Antibody recognition of a DRBM domain-containing protein

The surface covered by the binder is a patchwork of helix, strand and loop on a DRBM domain-containing protein from a Deltaproteobacteria bacterium. It mixes acidic side chains with lysines and a few nonpolar groups, and the binder facing it is an antibody Fv. All structures here are models, and every effect on binding is a prediction drawn from them.

Target sequence: MEAVLAAVYLDGGYQKLKEVVERLFGNIFMGSRSPLEFLNRDFKTRLQEFTQNEYKETPTYELEKETGPDHDKTFYVSVLVGDKKVGYGVGKSKKAAEQKAAEKALEVLQKEKNAQ

Starting Fv: VH: EVQLVQSGAEVKKPGESLKISCKGSGYNFAKYSIGWVRQMPGKGLEWMGIIYLRSDRARYSPSFQGQVTISADKSISTAYLQWSSLKASDTAMYYCARSDSETVAFDFWGQGTLVTVSS VL: DIQMTQSPSSLSASVGDRVTITCRASQSVSNKVNWYQQKPGKAPKLLIYAASNLQSGVPSRFSGSGSGTDFTLTISSLQPEDFATYYCQQDRGFQRTFGQGTKVEVK

Predicted starting complex, target first:
């Protein structure tokens, strides 16, 4: 998505980008302040949509370890798509670590797709 | 030590069903994937598909989609390859192989199951 | 689908020879190529993963190289136990494809 938006900006400038974004995301803006805010919300959901659309796969999250005292733990999570580990995340909750792992996985998988 | 032990050779007639097995031992079976590979007599290796045991999802090569069913029973560390109706062209050696999430290569293989389908 | 084409289909070699087998992908597979050895009547055995990483327990005379579309398996000094058929295999994405194999025979 970001590469497409960047290409539109480079080809047609800010006004063209605004037109394309409004056409693609018009109804989505009703609940959001900007398209960039929407795009950055929930990496787990974005990863699931990407992998379903591109590969017909669903991400699986695995807790690798947790460290620290019981009331202040750090969680280390990996994410797999198919049989491949594609992301790794660290956070103070399992959900936060999963979101970071999903963000990394999106970067990895989108880069691999664009290099085709 | 990691081992994959497959069920014994089969002799079948066209139209019969068949389910062959692959039992893993010496590792955490549910943390890996099991792929199936066909080798027709005198021919090379063909990937048929894989089951991801972490998610219980199977993926098939386009050439084998709809032709076979890949499944597993994690409680007995066993994966399966299944036909509902065999054809003479299914005569081949069938291997199972383990894939891990780090290398994604097939690092350990079963001994193979010879399936012969003739009228 | 990504096709993997091995060259040659067969070769004759003597113990001590340097053997080179090539594999070409129909489109880029990055470094996602593995190499397997199969002896008659036996299951395949993993030699190399991710183009150049030697699998544990595999002798150091085996090496792999390449990226993109062109990949090579090299045996620096052929041993009697190395007469076998060799397969490349790509695992870019979630599909897998084997090459047709290269048979290394006694000269």
């Amino acid at each position: 998505m970001e590469a497409v938006l960047a290409a539109v900006y480079l080809d047609g400038g800010y006004q063209k980008l605004k037109e394309v974004v409004e056409r693609l995301f018009g109804n989505i803006f009703m609940g959001s302040r900007s398209p960039l805010e929407f795009l950055n919300r929930d990496f787990k959901t974005r990863l699931q949509e990407f992998t379903q659309n591109e590969y017909k796969e669903t991400p699986t999250y695995e807790l690798e370890k947790e460290t620290g005292p019981d009331h202040d733990k750090t969680f280390y999570v990996s994410v797999l798509v198919g049989d491949k580990k594609v992301g790794y995340g660290v956070g103070k909750s399992k959900k936060a670590a999963e979101q970071k792992a999903a963000e990394k996985a999106l970067e990895v998988l989108q880069k691999e797709k664009n290099a085709q | 030590e990691v081992q994959l032990v497959q069920s014994g050779a089969e002799v079948k007639k066209p139209g019969e069903s068949l389910k062959i097995s692959c039992k893993g031992s010496g590792y955490n079976f549910a943390k890996y994937s099991i792929g199936w590979v066909r080798q027709m007599p005198g021919k090379g290796l063909e990937w048929m598909g894989i089951i991801y045991l972490r998610s219980d999802r199977a993926r098939y090569s386009p050439s084998f989609q709809g032709q076979v069913t890949i499944s597993a029973d994690k409680s007995i560390s066993t994966a399966y390859l299944q036909w509902s109706s065999l054809k003479a062209s299914d005569t081949a050696m069938y291997y199972c192989a383990r894939s891990d999430s780090e290398t994604v290569a097939f690092d350990f293989w079963g001994q193979g199951t010879l399936v012969t389908v003739s009228s | 689908d990504i096709q993997m084409t091995q060259s040659p289909s067969s070769l004759s070699a003597s113990v001590g020879d340097r053997v080179t087998i090539t594999c070409r992908a129909s489109q880029s597979v990055s470094n996602k190529v593995n190499w397997y050895q199969q002896k008659p009547g036996k299951a395949p055995k993993l030699l190399i993963y991710a183009a150049s990483n030697l699998q544990s327990g595999v002798p150091s005379r085996f090496s792999g190289s390449g990226s993109g579309t062109d990949f090579t398996l090299t045996i620096s000094s052929l041993q009697p136990e190395d007469f076998a058929t060799y397969y490349c295999q790509q695992d870019r994405g979630f599909q897998r494809t084997f090459g047709q194999g290269t048979k290394v025979e006694v000269k």

Heavy- and light-chain residues carry the prefixes H: and L:, target residues carry none, and numbering is sequential along each chain. Initially, CDR-H1 and CDR-H2 reach Glu57 and Glu62, CDR-H3 lies along Asp83 to Lys85, and CDR-L3 spans Tyr55, Asp83 and Glu112. Each design is built on, and compared with, the current lead, which begins as the starting Fv.

(1) With H:Tyr52→Lys in CDR-H2, H:Ser101→His in CDR-H3 and L:Phe94→Asn in CDR-L3, the modelled interface deteriorates sharply. In the lead, H:Tyr52 hydrogen-bonds to Glu57 and rests on Gly82 and Asp83, H:Ser101 pairs its backbone with that of Lys85, and L:Phe94 lies against Tyr55, Val81, Gly82 and Lys84. No reliable binding arrangement emerges for the variant. Losing two aromatic rings is a plausible cause, but the edits cannot be separated.

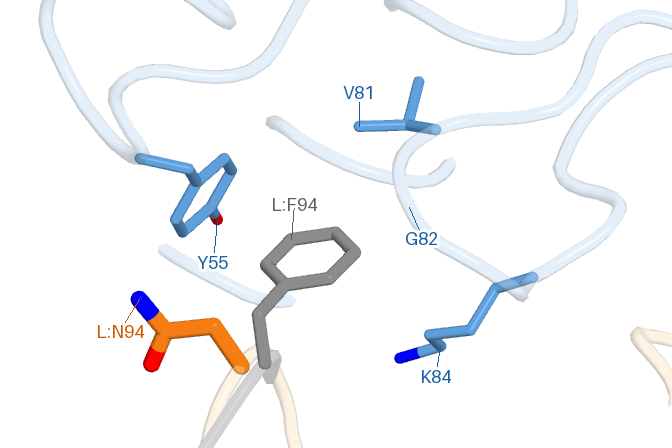
L:Phe94→Asn, laid onto the earlier pose beside Tyr55, Val81, Gly82 and Lys84, with the old side chain gray, the new one orange and target residues blue. These views use one predicted model apiece and draw its polar contacts as dashes; only those that persist from model to model count as bonds in the text.

(2) L:Phe94→Gly is made alone, and the modelled interface deteriorates. Glycine gives up the ring's packing and only grazes Glu57. Backbone hydrogen bonds from H:Arg57 to Lys56 and from L:Arg92 to Glu112 also disappear, although H:Ser33 gains a bond to Asp83. The ring probably both covers a nonpolar patch and steadies nearby contacts.

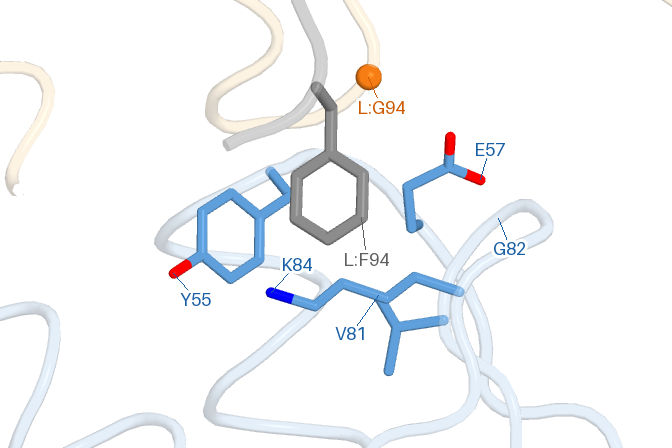
L:Phe94→Gly with Tyr55, Glu57, Val81, Gly82 and Lys84.

(3) CDR-H2 receives H:Arg54→Pro, H:Arg57→Lys and H:Arg59→Gln, and the modelled interface deteriorates greatly. H:Arg54 forms a salt bridge with Glu62 in the lead, while the other two arginines pair with Glu57 and bond to the backbone of Lys56 and Tyr55. The variant cannot be placed with confidence. Reduced positive charge opposite an acidic surface may be responsible, as may a loop distorted by proline.

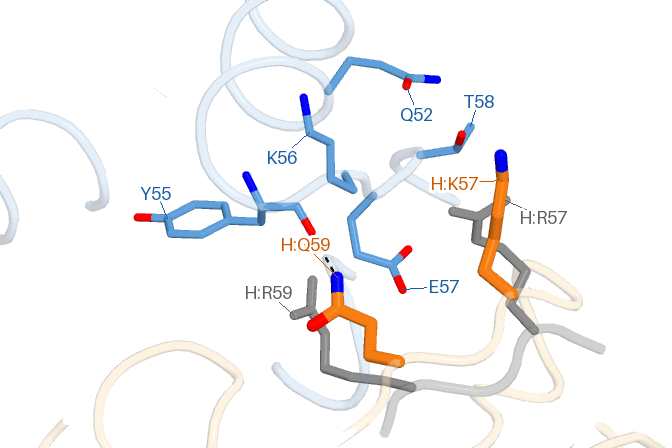
H:Arg57→Lys and H:Arg59→Gln near Tyr55, Lys56, Glu57 and Thr58.

(4) Combining H:Ala58→Thr in CDR-H2, H:Glu102→Tyr in CDR-H3 and L:Gln95→Leu in CDR-L3 improves the modelled interface. H:102 trades its salt bridge with Lys85 for a glancing touch on Lys84, and the other two positions make no persistent target contact before or after. H:Ile50 gains packing on Asp83, but the H:Arg57 and L:Arg92 backbone bonds lapse. These contacts do not explain the gain, and no single edit can be credited. All three pass into the new lead.

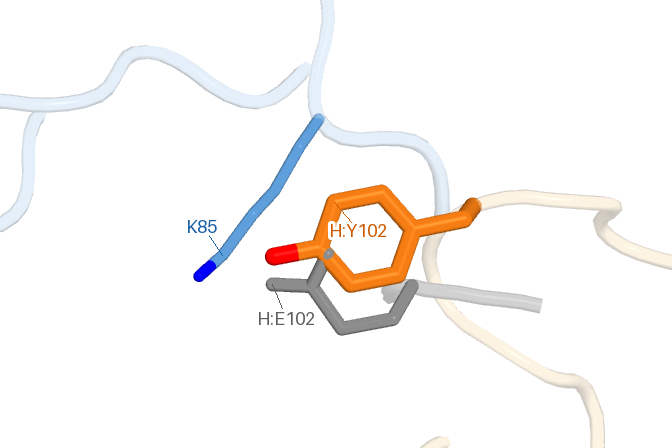
H:Glu102→Tyr beside Lys85.

(5) After L:Phe94→His, the modelled interface deteriorates markedly. Histidine bonds to the Tyr55 backbone and leans on Lys56 and Glu57, abandoning Val81 and Gly82. The salt bridges from H:Lys31 to Glu62 and from H:Arg57 to Glu57 are lost too. A smaller, polar ring appears to be a poor substitute here, even with an added hydrogen bond.

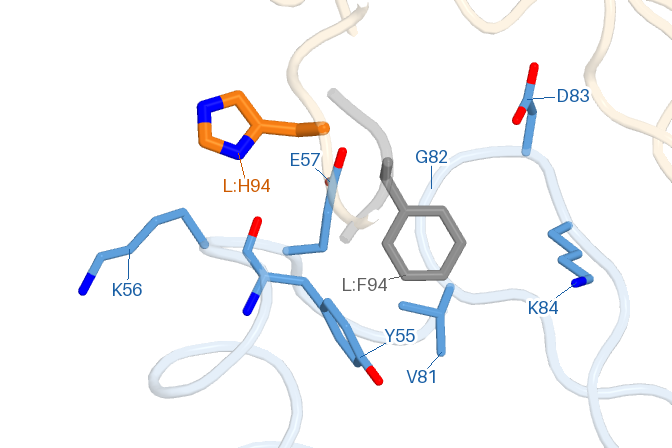
L:Phe94→His among Tyr55, Lys56, Glu57, Val81 and Gly82.

(6) The single CDR-H2 edit H:Arg57→Gln makes the modelled interface deteriorate steeply. A salt bridge with Glu57 gives way to a hydrogen bond with Thr60, and H:Ile50 no longer packs on Asp83. Neutral glutamine presumably lacks the charge or reach that suits this acidic region.

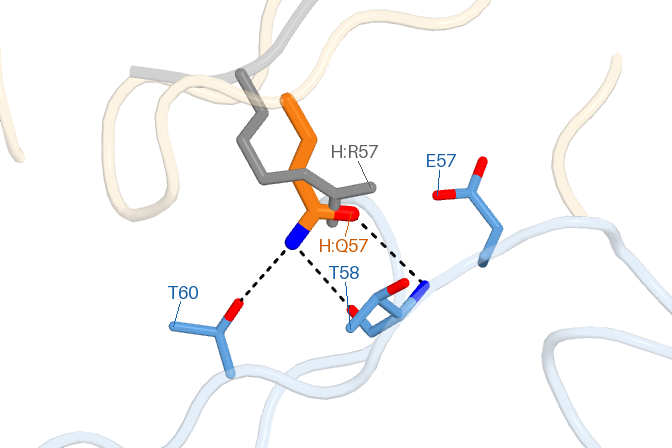
H:Arg57→Gln with Glu57, Thr58 and Thr60.

(7) When H:Ser101→His and H:Val104→Gly in CDR-H3 join L:Lys32→Tyr in CDR-L1, the modelled interface deteriorates severely. The original residues supply the backbone bond to Lys85, packing on Asp83 and Lys84, and a salt bridge to Glu112, respectively. The variant's position is too uncertain to assign contacts. Any relief from moving L:Lys32's charge away from Lys84 seems to be outweighed.

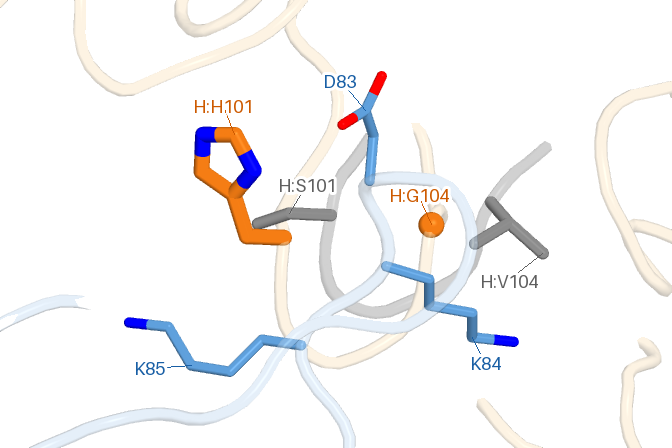
H:Ser101→His and H:Val104→Gly along Asp83, Lys84 and Lys85.

(8) This design carries H:Arg54→Val, H:Ser99→Thr in CDR-H3 and L:Phe94→Lys, and its modelled interface deteriorates greatly. In the lead, H:Arg54 contacts Glu62 and Leu80, H:Ser99 hydrogen-bonds to Asp83, and L:Phe94 covers Tyr55, Val81 and Gly82. No dependable complex results. Lysine on a nonpolar patch is a likely liability, though threonine's extra methyl group could also crowd Asp83.

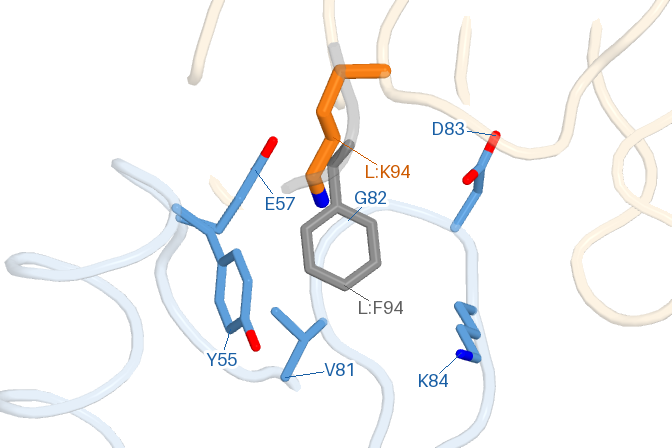
L:Phe94→Lys near Tyr55, Val81, Gly82 and Lys84.

(9) L:Phe94→Val causes the modelled interface to deteriorate substantially. Valine contacts Glu57 in place of Tyr55, Val81 and Gly82, and H:Ile50, H:Tyr52 and H:Arg54 each lose some packing. Hydrophobicity alone is apparently insufficient. Taken with glycine and histidine, the result suggests that the site needs both the size and the nonpolar face of phenylalanine.

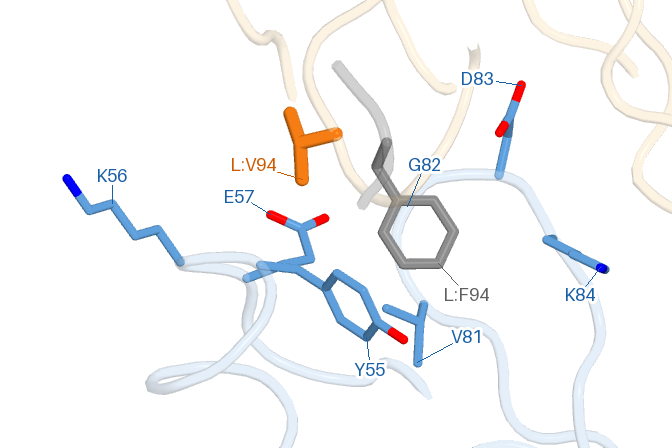
L:Phe94→Val with Tyr55, Glu57, Val81 and Gly82.

(10) With H:Arg54→Gly, the modelled interface is essentially unchanged. The Glu62 salt bridge and Leu80 packing vanish, but so does a positive charge close to Lys85. H:Lys31 gains a salt bridge to Glu64, and H:Ser101 and L:Phe94 add packing. Gains and losses may simply cancel, and the lead keeps its arginine.

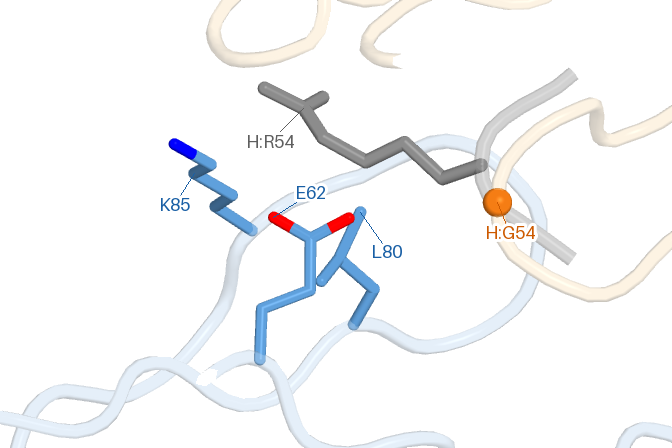
H:Arg54→Gly near Glu62, Leu80 and Lys85.

(11) Pairing H:Ser101→Pro in CDR-H3 with L:Gly93→Asn in CDR-L3 improves the modelled interface. Proline retains the backbone bond to Lys85, necessarily through its carbonyl, and neighbouring H:Tyr102 gains a hydrogen bond to the same residue. Asparagine, like glycine, merely brushes Tyr55. Both edits restrict backbone freedom and might hold their loops in a suitable shape, but neither is tested alone. Both are carried forward.

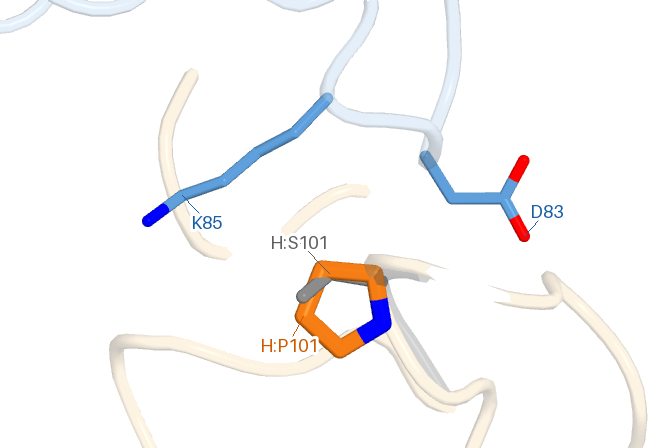
H:Ser101→Pro beside Asp83 and Lys85.

(12) L:Ser30→Leu is introduced in CDR-L1, and the modelled interface improves. Whereas serine hardly reaches Glu112 and Ala115, leucine packs against both. L:Arg92 recovers its bond to the Glu112 backbone, and L:Asn93 settles onto Tyr55. The larger nonpolar side chain probably fills space at the end of the target's helix, and this design becomes the lead.

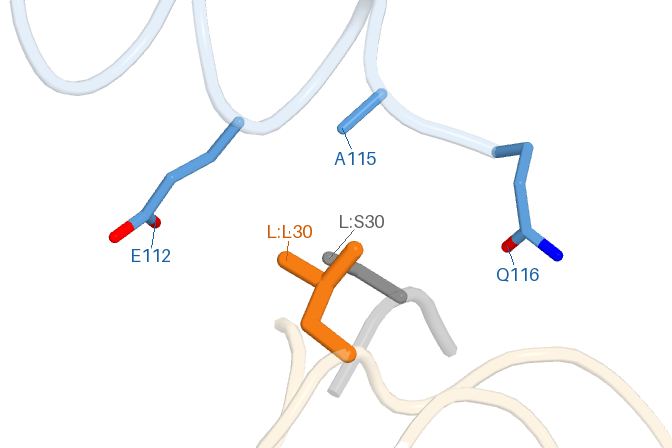
L:Ser30→Leu with Glu112, Ala115 and Gln116.

(13) With L:Leu30→Ser and, in CDR-L3, L:Arg96→Lys, the modelled interface deteriorates. Lysine preserves the salt bridge to Asp83, but serine withdraws from Glu112 and Ala115, and the recently gained L:Arg92 and L:Asn93 contacts go. This mirrors design 12 and points to the missing leucine, although lysine may contribute.

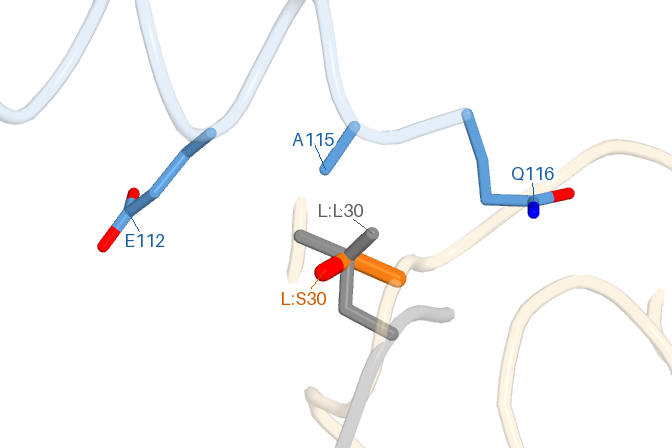
L:Leu30→Ser with Glu112, Ala115 and Gln116.

(14) The same positions take L:Leu30→Gly and L:Arg96→Ser, whereupon the modelled interface deteriorates drastically. These short residues can hardly replace the packing on Glu112 and Ala115 or the salt bridge to Asp83, and no trustworthy placement is found. The steeper decline than in design 13 suggests that charge at L:96 matters, but the residue at L:30 differs too.

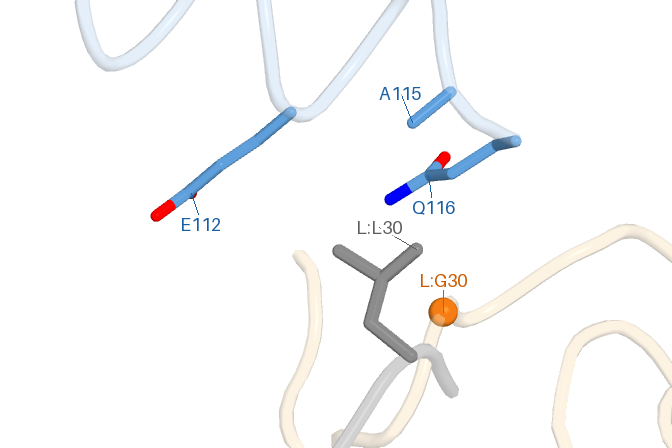
L:Leu30→Gly with Glu112, Ala115 and Gln116.

(15) H:Arg54→His leaves the modelled interface about level with the current lead, which is retained. Histidine keeps the packing on Leu80 while dropping both the Glu62 salt bridge and the like-charge approach to Lys85. As with glycine, the arginine's attraction and repulsion appear roughly to balance.

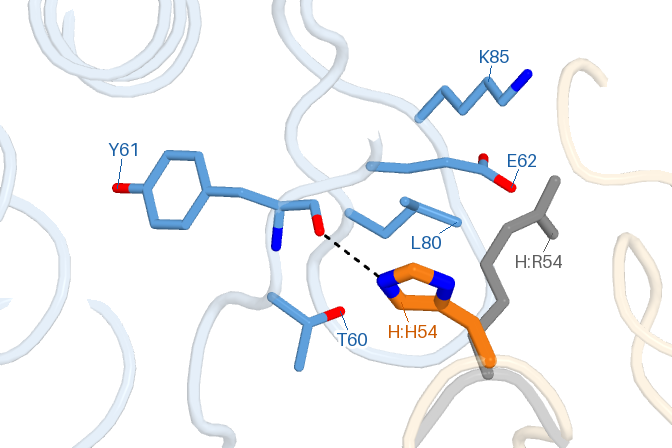
H:Arg54→His near Glu62, Leu80 and Lys85.

(16) Under H:Lys31→Asn in CDR-H1, H:Pro101→Ala and L:Arg96→Lys, the modelled interface deteriorates considerably. Asparagine forfeits the Glu62 salt bridge. Alanine keeps the backbone bond to Lys85 and adds packing there, while lysine still pairs with Asp83. One lost salt bridge only partly explains so large a decline; a looser CDR-H3 or lysine's more limited hydrogen bonding may share the responsibility.

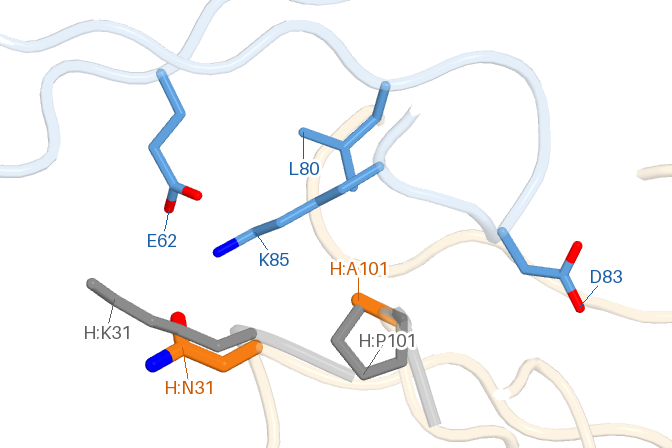
H:Pro101→Ala and H:Lys31→Asn with Glu62, Leu80, Asp83 and Lys85.

Design 12 is the best overall, with a confidently modelled interface that is greatly improved over the start. It carries H:Ala58→Thr, H:Ser101→Pro, H:Glu102→Tyr, L:Ser30→Leu, L:Gly93→Asn and L:Gln95→Leu.

Final Fv: VH: EVQLVQSGAEVKKPGESLKISCKGSGYNFAKYSIGWVRQMPGKGLEWMGIIYLRSDRTRYSPSFQGQVTISADKSISTAYLQWSSLKASDTAMYYCARSDPYTVAFDFWGQGTLVTVSS VL: DIQMTQSPSSLSASVGDRVTITCRASQSVLNKVNWYQQKPGKAPKLLIYAASNLQSGVPSRFSGSGSGTDFTLTISSLQPEDFATYYCQQDRNFLRTFGQGTKVEVK

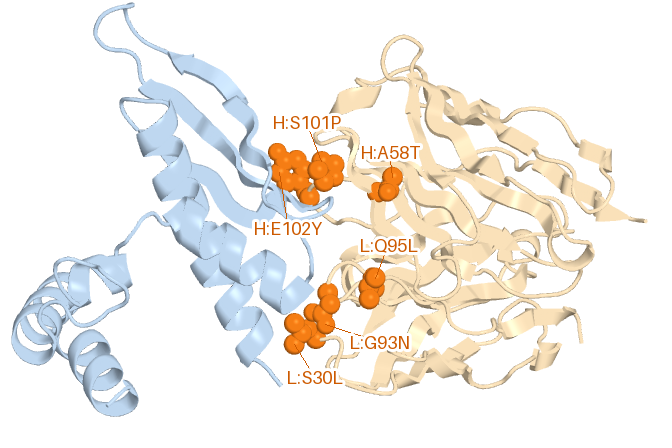
The whole final complex, with the target pale blue, the binder pale orange and side chains that differ from the start as orange spheres.

For this target, the predictions most clearly favor a large nonpolar ring at L:94, against Tyr55 and Val81, and a hydrophobic side chain such as leucine at L:30, against Glu112 and Ala115. They also favor arginine over glutamine at H:57, although it finally packs on Thr58 without its earlier salt bridge. H:54 is more permissive, accepting glycine or histidine.

Other preferences rest on contacts and combined edits, and are less certain. The models favor positive partners for the acidic residues: H:Arg59 for Glu57, H:Lys31 for Glu62, L:Arg96 for Asp83 and L:Lys32 for Glu112. Asp83 is further enclosed by H:Tyr52, the H:Ser99 hydroxyl and nonpolar H:Ile50 and H:Val104, while Lys85 is served by the H:Pro101 backbone and by H:Tyr102, with no salt bridge needed. The predictions argue against small or polar residues at L:94, shortening L:30, and removing several packing or charged contacts at once.